Side-chain replacements in a minibinder against SarZ

The target was the HTH-type transcriptional regulator SarZ.

Target sequence: MNSAFEEETVVNLKLMTIFARLGKSISNKVVPDIKKYGLTPNQFGVLEALYNKGPLTVNEIIVKTLSSSGNIDLVIKNLEKMNLVMKRVSAEDKRCRKVELTEKGWELISTVFPEHVLCVDNMFSRMGLSEKKELSKLMKNLSKSIGEL

Starting binder sequence: MLTKEEREEAKYKRKLLRAQIKIIEESKDKQAKRGASDSIIKVIKRQLKKYKKEEKKYSELLKQ

Backbone model:
Amino acid sequence: MNSAFEEETVVNLKLMTIFARLGKSISNKVVPDIKKYGLTPNQFGVLEALYNKGPLTVNEIIVKTLSSSGNIDLVIKNLEKMNLVMKRVSAEDKRCRKVELTEKGWELISTVFPEHVLCVDNMFSRMGLSEKKELSKLMKNLSKSIGEL
Amino acid sequence: MLTKEEREEAKYKRKLLRAQIKIIEESKDKQAKRGASDSIIKVIKRQLKKYKKEEKKYSELLKQ
């Protein structure tokens, strides 16, 4: 029996499968390195955001880690319990509470993140730089198009 | 006298330290710009000083 779908629909369905498989492949390489430091992926994501961006509000963390608000509040609470982050009132706006790395949090993420960078470099090592730039452009355009729906 | 293996390990450690130093310097600037506490900025500066001293040791070792 012939396909029930037009060629473009078949390609769209293949893209869904490709993205899912790629995501799993990336996670299989990244998650073990994170876990050996006693971190979940969500905990690592929060620490990475604070490391790369500086102090952030909870809402800013949600946006940068693409997590739900309920989930991220629990992640931050657990990181506070581990003494890896703390909440602090902004000197510029007393209504604004920011999450900041502690000394222990800084020492941990500053050790872990460079190793993460090497892992990412290795994962993408078989693709040339111009190919990476074109792929990035296509994925950004697609992400924007989906977000406008 | 460094063996070939010791020389290659020293080169790798120096490369890692140089990457760490660069990443930490960029993060320090972002931390300061976003109003990170003076205490965390002092921690970052102390860590940078330590890593730069260690990188210098490997650079001098590799000149032998």
């Amino acid at each position: 029996m012939n396909s029930a779908f037009e060629e473009e629909t078949v390609v769209n369905l293949k893209l869904m499968t490709i993205f899912a498989r790629l995501g799993k492949s990336i996670s299989n390489k990244v998650v073990p390195d994170i876990k050996k430091y006693g971190l979940t992926p969500n905990q690592f994501g929060v620490l990475e955001a604070l490391y790369n961006k500086g102090p952030l509000t909870v809402n800013e963390i949600i946006v940068k880690t693409l997590s739900s608000s309920g989930n991220i509040d629990l992640v931050i609470k657990n990181l506070e319990k581990m003494n890896l982050v703390m909440k602090r009132v902004s000197a510029e706006d007393k209504r604004c509470r920011k999450v900041e790395l502690t000394e222990k949090g800084w020492e941990l993420i500053s050790t872990v993140f460079p190793e993460h960078v090497l892992c990412v470099d290795n994962m993408f090592s078989r693709m040339g730089l111009s190919e990476k730039k074109e792929l990035s452009k296509l994925m950004k355009n697609l992400s924007k198009s989906i977000g406008e729906l | 006298m460094l063996t070939k293996e010791e020389r290659e390990e020293a080169k790798y450690k120096r490369k890692l330290l140089r990457a760490q130093i660069k990443i930490i310097e960029e993060s320090k600037d972002k931390q300061a710009k976003r109003g990170a506490s003076d205490s965390i900025i002092k921690v970052i500066k102390r860590q940078l000083k330590k890593y730069k001293k260690e990188e210098k040791k490997y650079s001098e070792l590799l000149k032998q």

All structures and binding effects were predicted by computation, and none was measured experimentally.

1. The first variant had glycine in place of Ser27 and leucine in place of Lys30, both in the binder's first helix, and threonine in place of its loop residue Ser37. On the target, Ser27 had hydrogen-bonded to the Tyr51 backbone and touched Trp106, Lys30 had lain against Lys53, and Ser37 had hydrogen-bonded to Glu100. Predicted affinity was lower than for the parent, the best design so far. No reliable binding mode emerged, leaving the cause open.

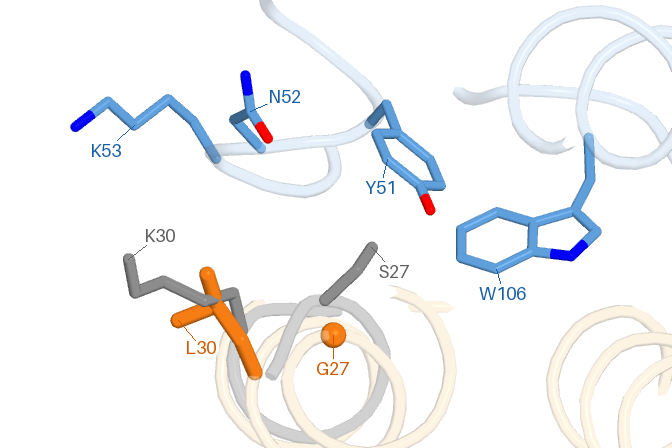
Leucine in place of Lys30 and glycine in place of Ser27, with old side chains gray, new ones orange, and target Tyr51, Lys53 and Trp106 blue. The close-ups each come from a single predicted structure, whose polar contacts are dashed; the text follows the consensus of the predictions, so the two can differ.

2. Glutamine was put in place of Ile24, asparagine in place of Gln31 and alanine in place of Ser37. Both first-helix residues had touched target Trp106, with Gln31 also bonding to the Leu50 and Tyr51 backbone, while Ser37 had engaged Glu100. The combination was predicted to be deleterious. Its placement was uncertain, although a shortened amide and a missing hydroxyl could both have cost hydrogen bonds.

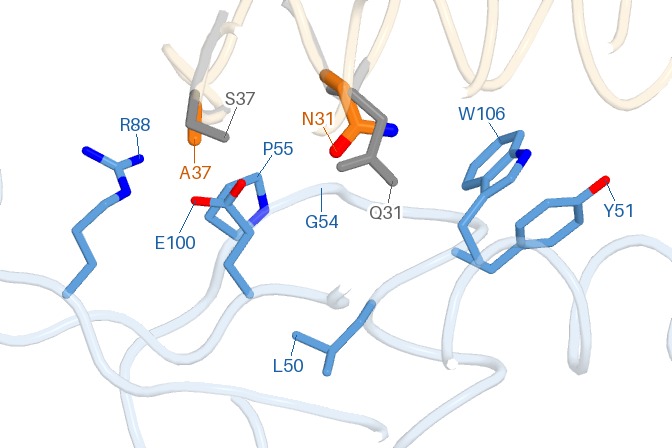
Asparagine in place of Gln31 and alanine in place of Ser37, overlaid on the parent's pose near target Leu50, Tyr51 and Glu100.

3. This variant carried tyrosine in place of Ser27, which had met target Tyr51 and Trp106, and phenylalanine in place of Val43, a second-helix residue resting on target Glu103 and Trp106. Predicted affinity was much lower. The complex could not be modelled with confidence; one or both rings may have crowded the interface.

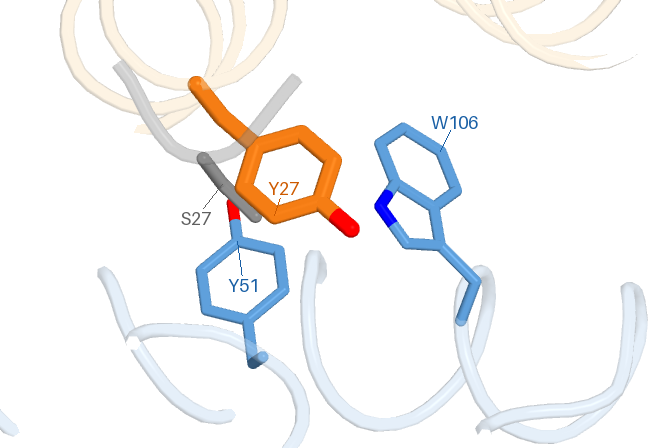
Tyrosine in place of Ser27, with target Tyr51 and Trp106.

4. Serine was tried in place of Gln31, the partner of the target's Leu50 and Tyr51 backbone, with glutamine in place of Arg34. At the end of the first helix, Arg34 had lain along target Gly54 and Pro55, hydrogen-bonded to Pro55 and Lys98, and formed a salt bridge with Glu60. The pair was predicted to be strongly damaging. No dependable pose resulted, perhaps because two polar anchors were altered together.

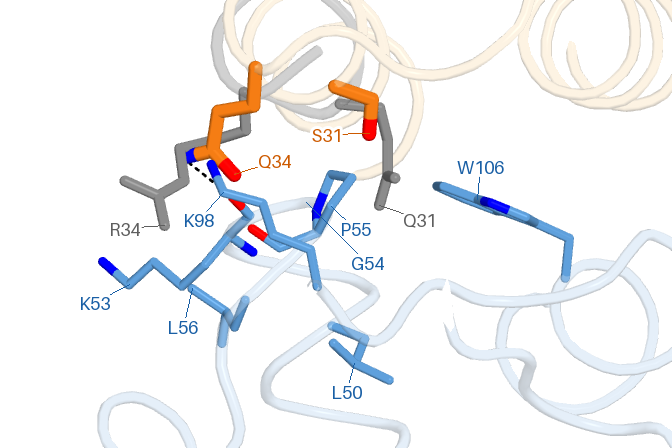
Glutamine in place of Arg34 and serine in place of Gln31, with target Leu50, Pro55 and Lys98.

5. Isoleucine was introduced in place of Leu16, Gln31 and Val43. On the target, these had respectively touched Leu118, bonded to the Leu50 and Tyr51 backbone, and rested on Glu103 and Trp106. Predicted affinity fell sharply, and the binder's position was unresolved. Losing the hydrogen-bonding amide of Gln31 was one plausible cause.

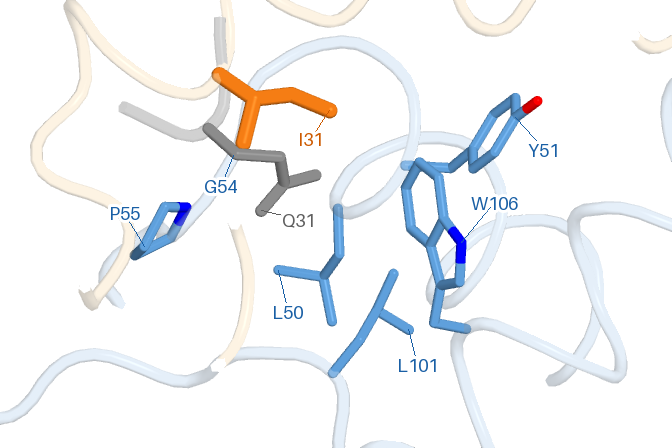
Isoleucine in place of Gln31, with target Leu50, Tyr51 and Trp106.

6. The binder received aspartate in place of Ser27 and tyrosine in place of both Arg34 and Ile40. Their target partners had included Tyr51, Glu60 and Trp106, respectively. These replacements were predicted to be highly deleterious. Without a credible pose, a poorly accommodated carboxylate, a lost salt bridge and excess bulk all remained possible explanations.

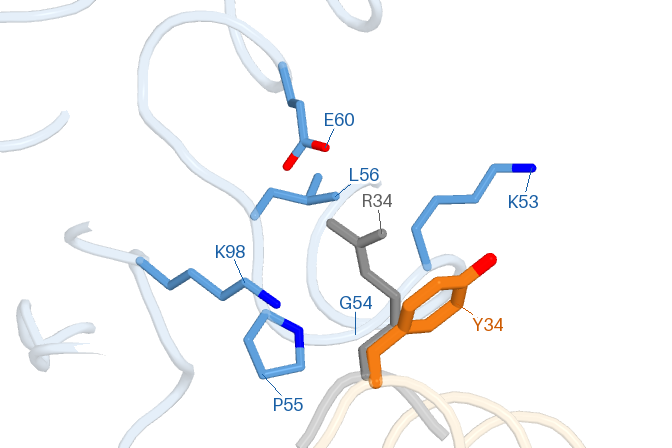
Tyrosine in place of Arg34, overlaid on the parent's pose near target Pro55, Glu60 and Lys98.

7. Asparagine stood in place of Arg34, the partner of target Glu60, and valine in place of Ile40, which had touched target Trp106 from the second helix. Predicted affinity was lower. Asn34 only grazed the target around Pro55 and Lys98, and Val40 only brushed Glu100 and Leu101, suggesting that the shorter side chains lacked reach.

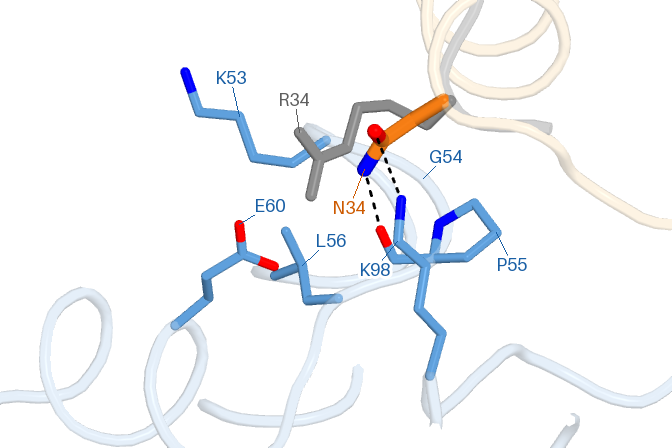
Asparagine in place of Arg34, with target Pro55, Glu60 and Lys98.

8. The same contacts were varied with lysine in place of Arg34 and threonine in place of Ile40. The outcome was predicted to be severely damaging, and no trustworthy complex was obtained. Keeping the positive charge was thus insufficient in this pairing; arginine's guanidinium group, isoleucine's nonpolar surface or both may have been needed.

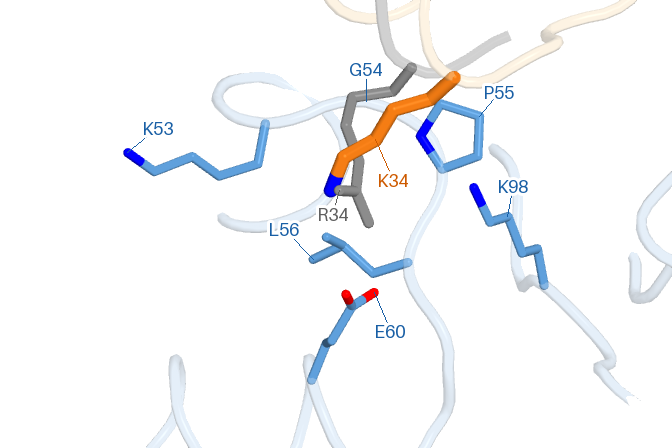
Lysine in place of Arg34, with target Pro55, Glu60 and Lys98.

9. This variant combined isoleucine in place of Ala19, asparagine in place of Ile23 and phenylalanine in place of Val43. In the first helix, Ala19 had made no consistent contact and Ile23 had lain against target Tyr51 and Phe113; Val43 had touched target Glu103 and Trp106. The set was predicted to be highly beneficial and became the parent. Asn23 and Phe43 kept the existing partners, while Ile19 reached target Pro114, Val117 and Leu118, and binder Lys15 and Leu16 gained contacts nearby. Covering this hydrophobic patch probably helped, although no replacement was tested alone.

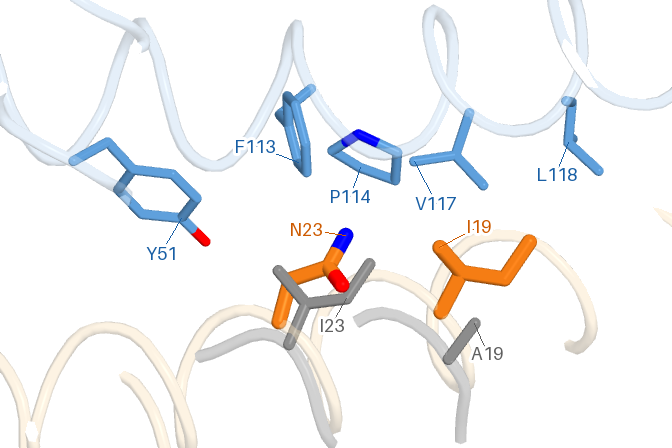
Asparagine in place of Ile23 and isoleucine in place of Ala19, with target Tyr51, Phe113, Pro114, Val117 and Leu118.

10. Alanine returned in place of Ile19, which had covered that patch, alongside asparagine in place of Ser27, the partner of target Tyr51. Predicted affinity was far lower. Asn27 kept the backbone bond and added one to target Trp106, but Ala19 made no lasting contact, and binder Lys15 and Leu16 lost target Leu118. This supported a role for Ile19, though the larger residue at 27 may also have hurt.

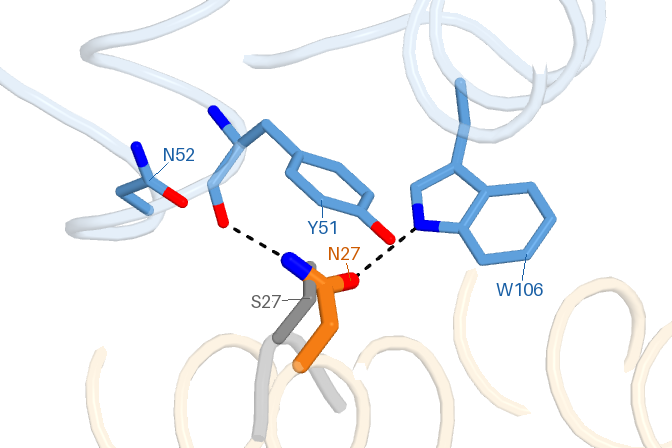
Asparagine in place of Ser27, with target Tyr51, Asn52 and Trp106.

11. Tyrosine was placed in the binder in place of Ser27, with serine in place of Ala32 and valine in place of Ile44. Ser27 had bonded to target Tyr51, Ala32 had lacked a steady partner, and Ile44 had touched target Trp106. The variant was predicted to be markedly deleterious. Val44 still met Trp106 and Ser32 remained unengaged. Tyr27 lay against Tyr51 and Trp106 without the backbone bond, and binder Lys30 lost its contacts, suggesting that the ring displaced the first helix.

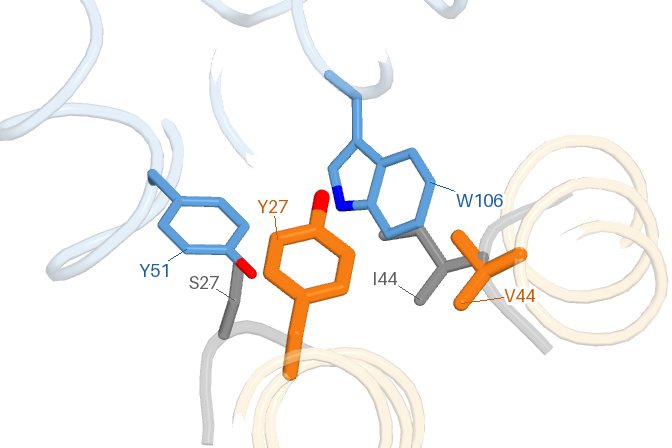
Tyrosine in place of Ser27 and valine in place of Ile44, with target Tyr51 and Trp106.

12. Glutamine was used in place of Lys15, which had touched target Leu118, and asparagine in place of Gln31, which had bonded to the target's Leu50 and Tyr51 backbone. Predicted affinity declined. Gln15 retained its contact, whereas Asn31 merely touched target Gly54. One methylene shorter, the amide probably could no longer reach its backbone partners.

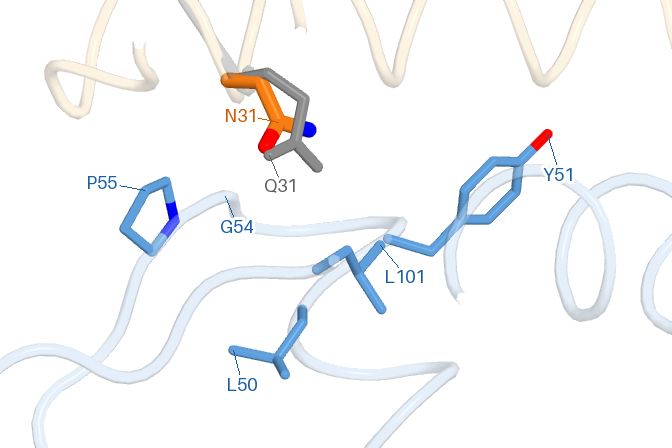
Asparagine in place of Gln31, with target Leu50, Tyr51 and Gly54.

13. Leucine took position 19 in place of isoleucine, on the target's hydrophobic patch, with arginine in place of Lys30, beside target Asn52 and Lys53. This was predicted to be damaging. Both kept their partners, and Arg30 added a bond to the Asn52 backbone, so the contacts did not explain the loss.

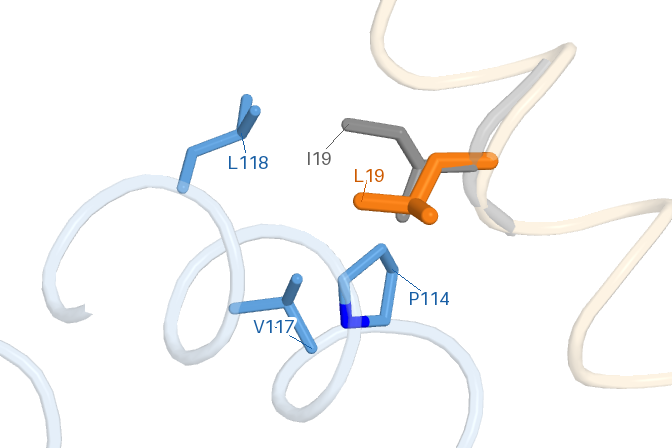
Leucine in place of Ile19, with target Pro114, Val117 and Leu118.

14. Tyrosine in place of Ser27 was combined with two second-helix replacements, methionine in place of Gln47 and serine in place of Glu54. Ser27 had bonded to target Tyr51, Gln47 had touched target Trp106 and bonded to Glu107, and Glu54 had had no regular contact. Predicted affinity dropped steeply, with no convincing pose. Every variant containing Tyr27 fared similarly, consistent with limited room there, though each carried other replacements.

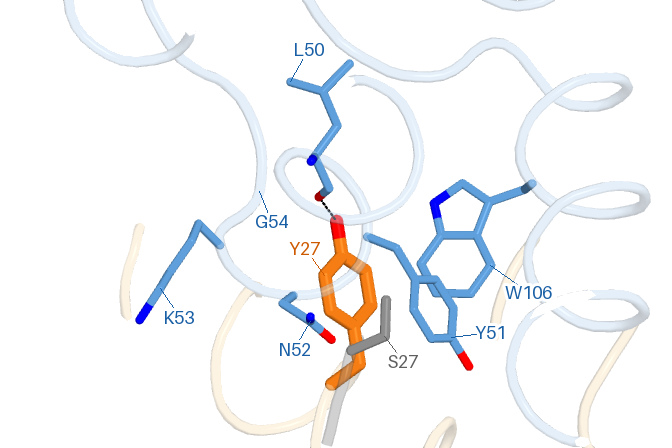
Tyrosine in place of Ser27, with target Tyr51, Asn52 and Trp106.

15. The next variant had serine in place of Asn23, which had touched target Tyr51 and Phe113, and alanine in place of Ile24, which had touched target Trp106 and Ser110. The pair was predicted to be strongly advantageous and was carried forward as the parent. Ser23 and the Ala24 backbone both hydrogen-bonded to target Tyr51, while binder Ser27 and the binder's own Tyr51 gained contact with target Trp106. The smaller side chains probably let the helix settle closer to the target's aromatic rings.

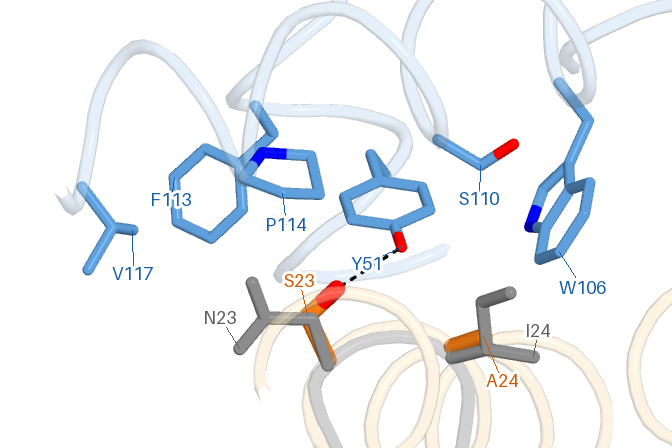
Serine in place of Asn23 and alanine in place of Ile24, with target Tyr51, Trp106 and Phe113.

16. Methionine was introduced in place of Lys15, valine in place of Ile19 and arginine in place of Ile40. The first two positions had shared target Leu118, and Ile40 had touched target Glu103. The effect was predicted to be neutral, so the parent was retained. Met15 kept Leu118, while Val19 held only Pro114 and Val117. Arg40 bonded to the target's Leu101 backbone, possibly offsetting packing lost at Val19, Ala36 and Phe43 of the binder.

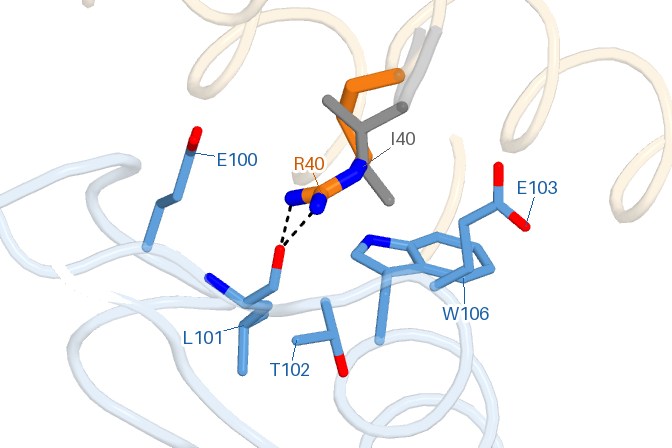
Arginine in place of Ile40, with target Leu101, Thr102 and Glu103.

17. The binder was given isoleucine in place of Lys15, next to target Leu118, and leucine in place of Lys30, next to target Asn52 and Lys53. Both together were predicted to be tolerated, without displacing the parent. Ile15 still touched Leu118 and Leu30 still touched Lys53, suggesting that these lysines contributed mainly through their hydrocarbon stems.

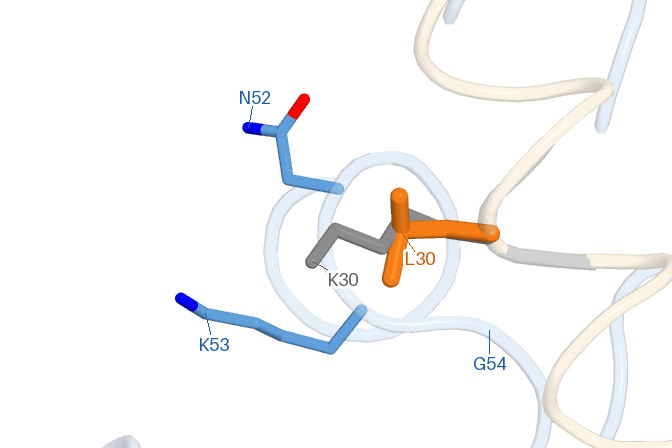
Leucine in place of Lys30, with target Asn52, Lys53 and Gly54.

18. Lysine was tried in place of Leu16, which had contacted target Pro114, Glu115 and Leu118, and leucine in place of loop residue Ala36, which had touched target Pro55. Predicted affinity was essentially unchanged, and the parent stood. Lys16 kept its partners and formed a salt bridge with Glu115, while Leu36 met target Glu100 instead. The bridge may have been worth little, or balanced by packing lost at binder Lys30 and Phe43.

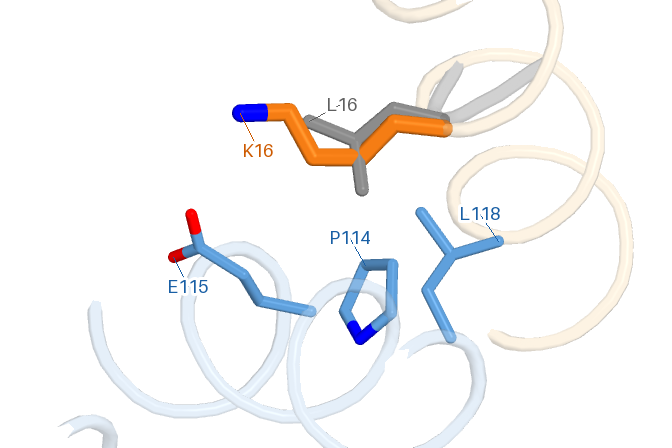
Lysine in place of Leu16, with target Pro114, Glu115 and Leu118.

19. This variant had tryptophan in place of Gln20, methionine in place of Ser23 and glutamine in place of Arg34. On the target, these had bonded to the Ser110 backbone, Tyr51 and the region around Glu60, respectively. The combination was predicted to be deleterious. Trp20 added contacts with Trp106 and Ser110, but Met23 lost the Tyr51 hydrogen bond and Gln34 kept only packing on Gly54 and Pro55. The polar losses probably outweighed the added surface.

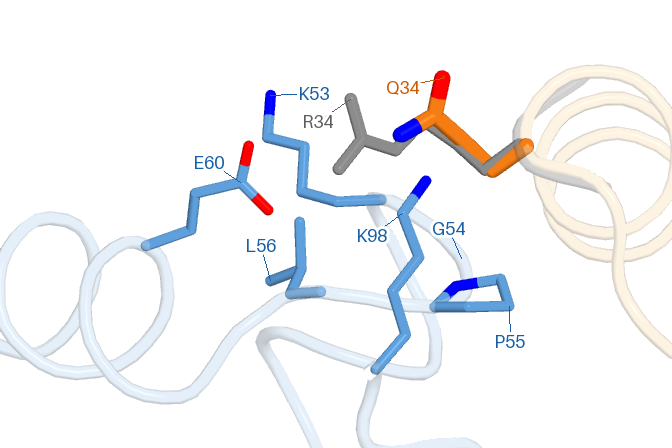
Glutamine in place of Arg34, with target Pro55, Glu60 and Lys98.

The best design overall was variant 15, with a confidently modelled interface and much higher predicted affinity than the start. It carried isoleucine in place of Ala19, serine in place of Ile23, alanine in place of Ile24 and phenylalanine in place of Val43.

Final binder sequence: MLTKEEREEAKYKRKLLRIQIKSAEESKDKQAKRGASDSIIKFIKRQLKKYKKEEKKYSELLKQ

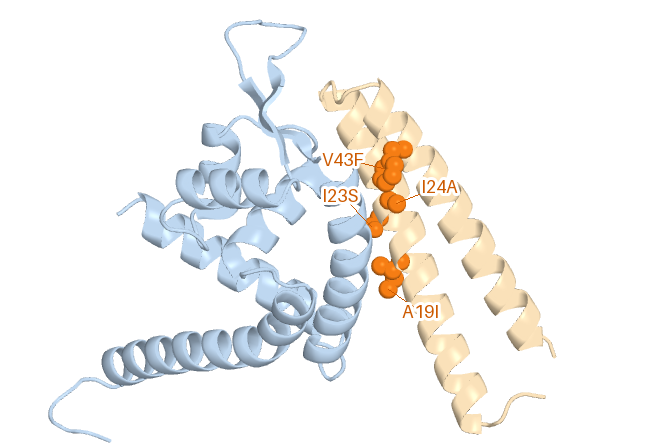
The final complex, with the target pale blue, the binder pale orange and side chains differing from the start as orange spheres.

Although replacements were always tested in groups, the predictions favored a branched hydrophobic residue at binder position 19, over target Pro114, Val117 and Leu118, and small residues at 23, 24 and 27, against target Tyr51 and Trp106. They also favored long polar side chains in Gln31, for the target's Leu50 and Tyr51 backbone, and Arg34, for its Pro55 backbone and Glu60. Second-helix packing around target Trp106 completed the interface, with Phe43 accommodated, while binder positions 15, 16, 30 and 36 accepted some variation. The predictions argued against alanine at 19, bulk at 27, and any of the tested replacements for Gln31 or Arg34.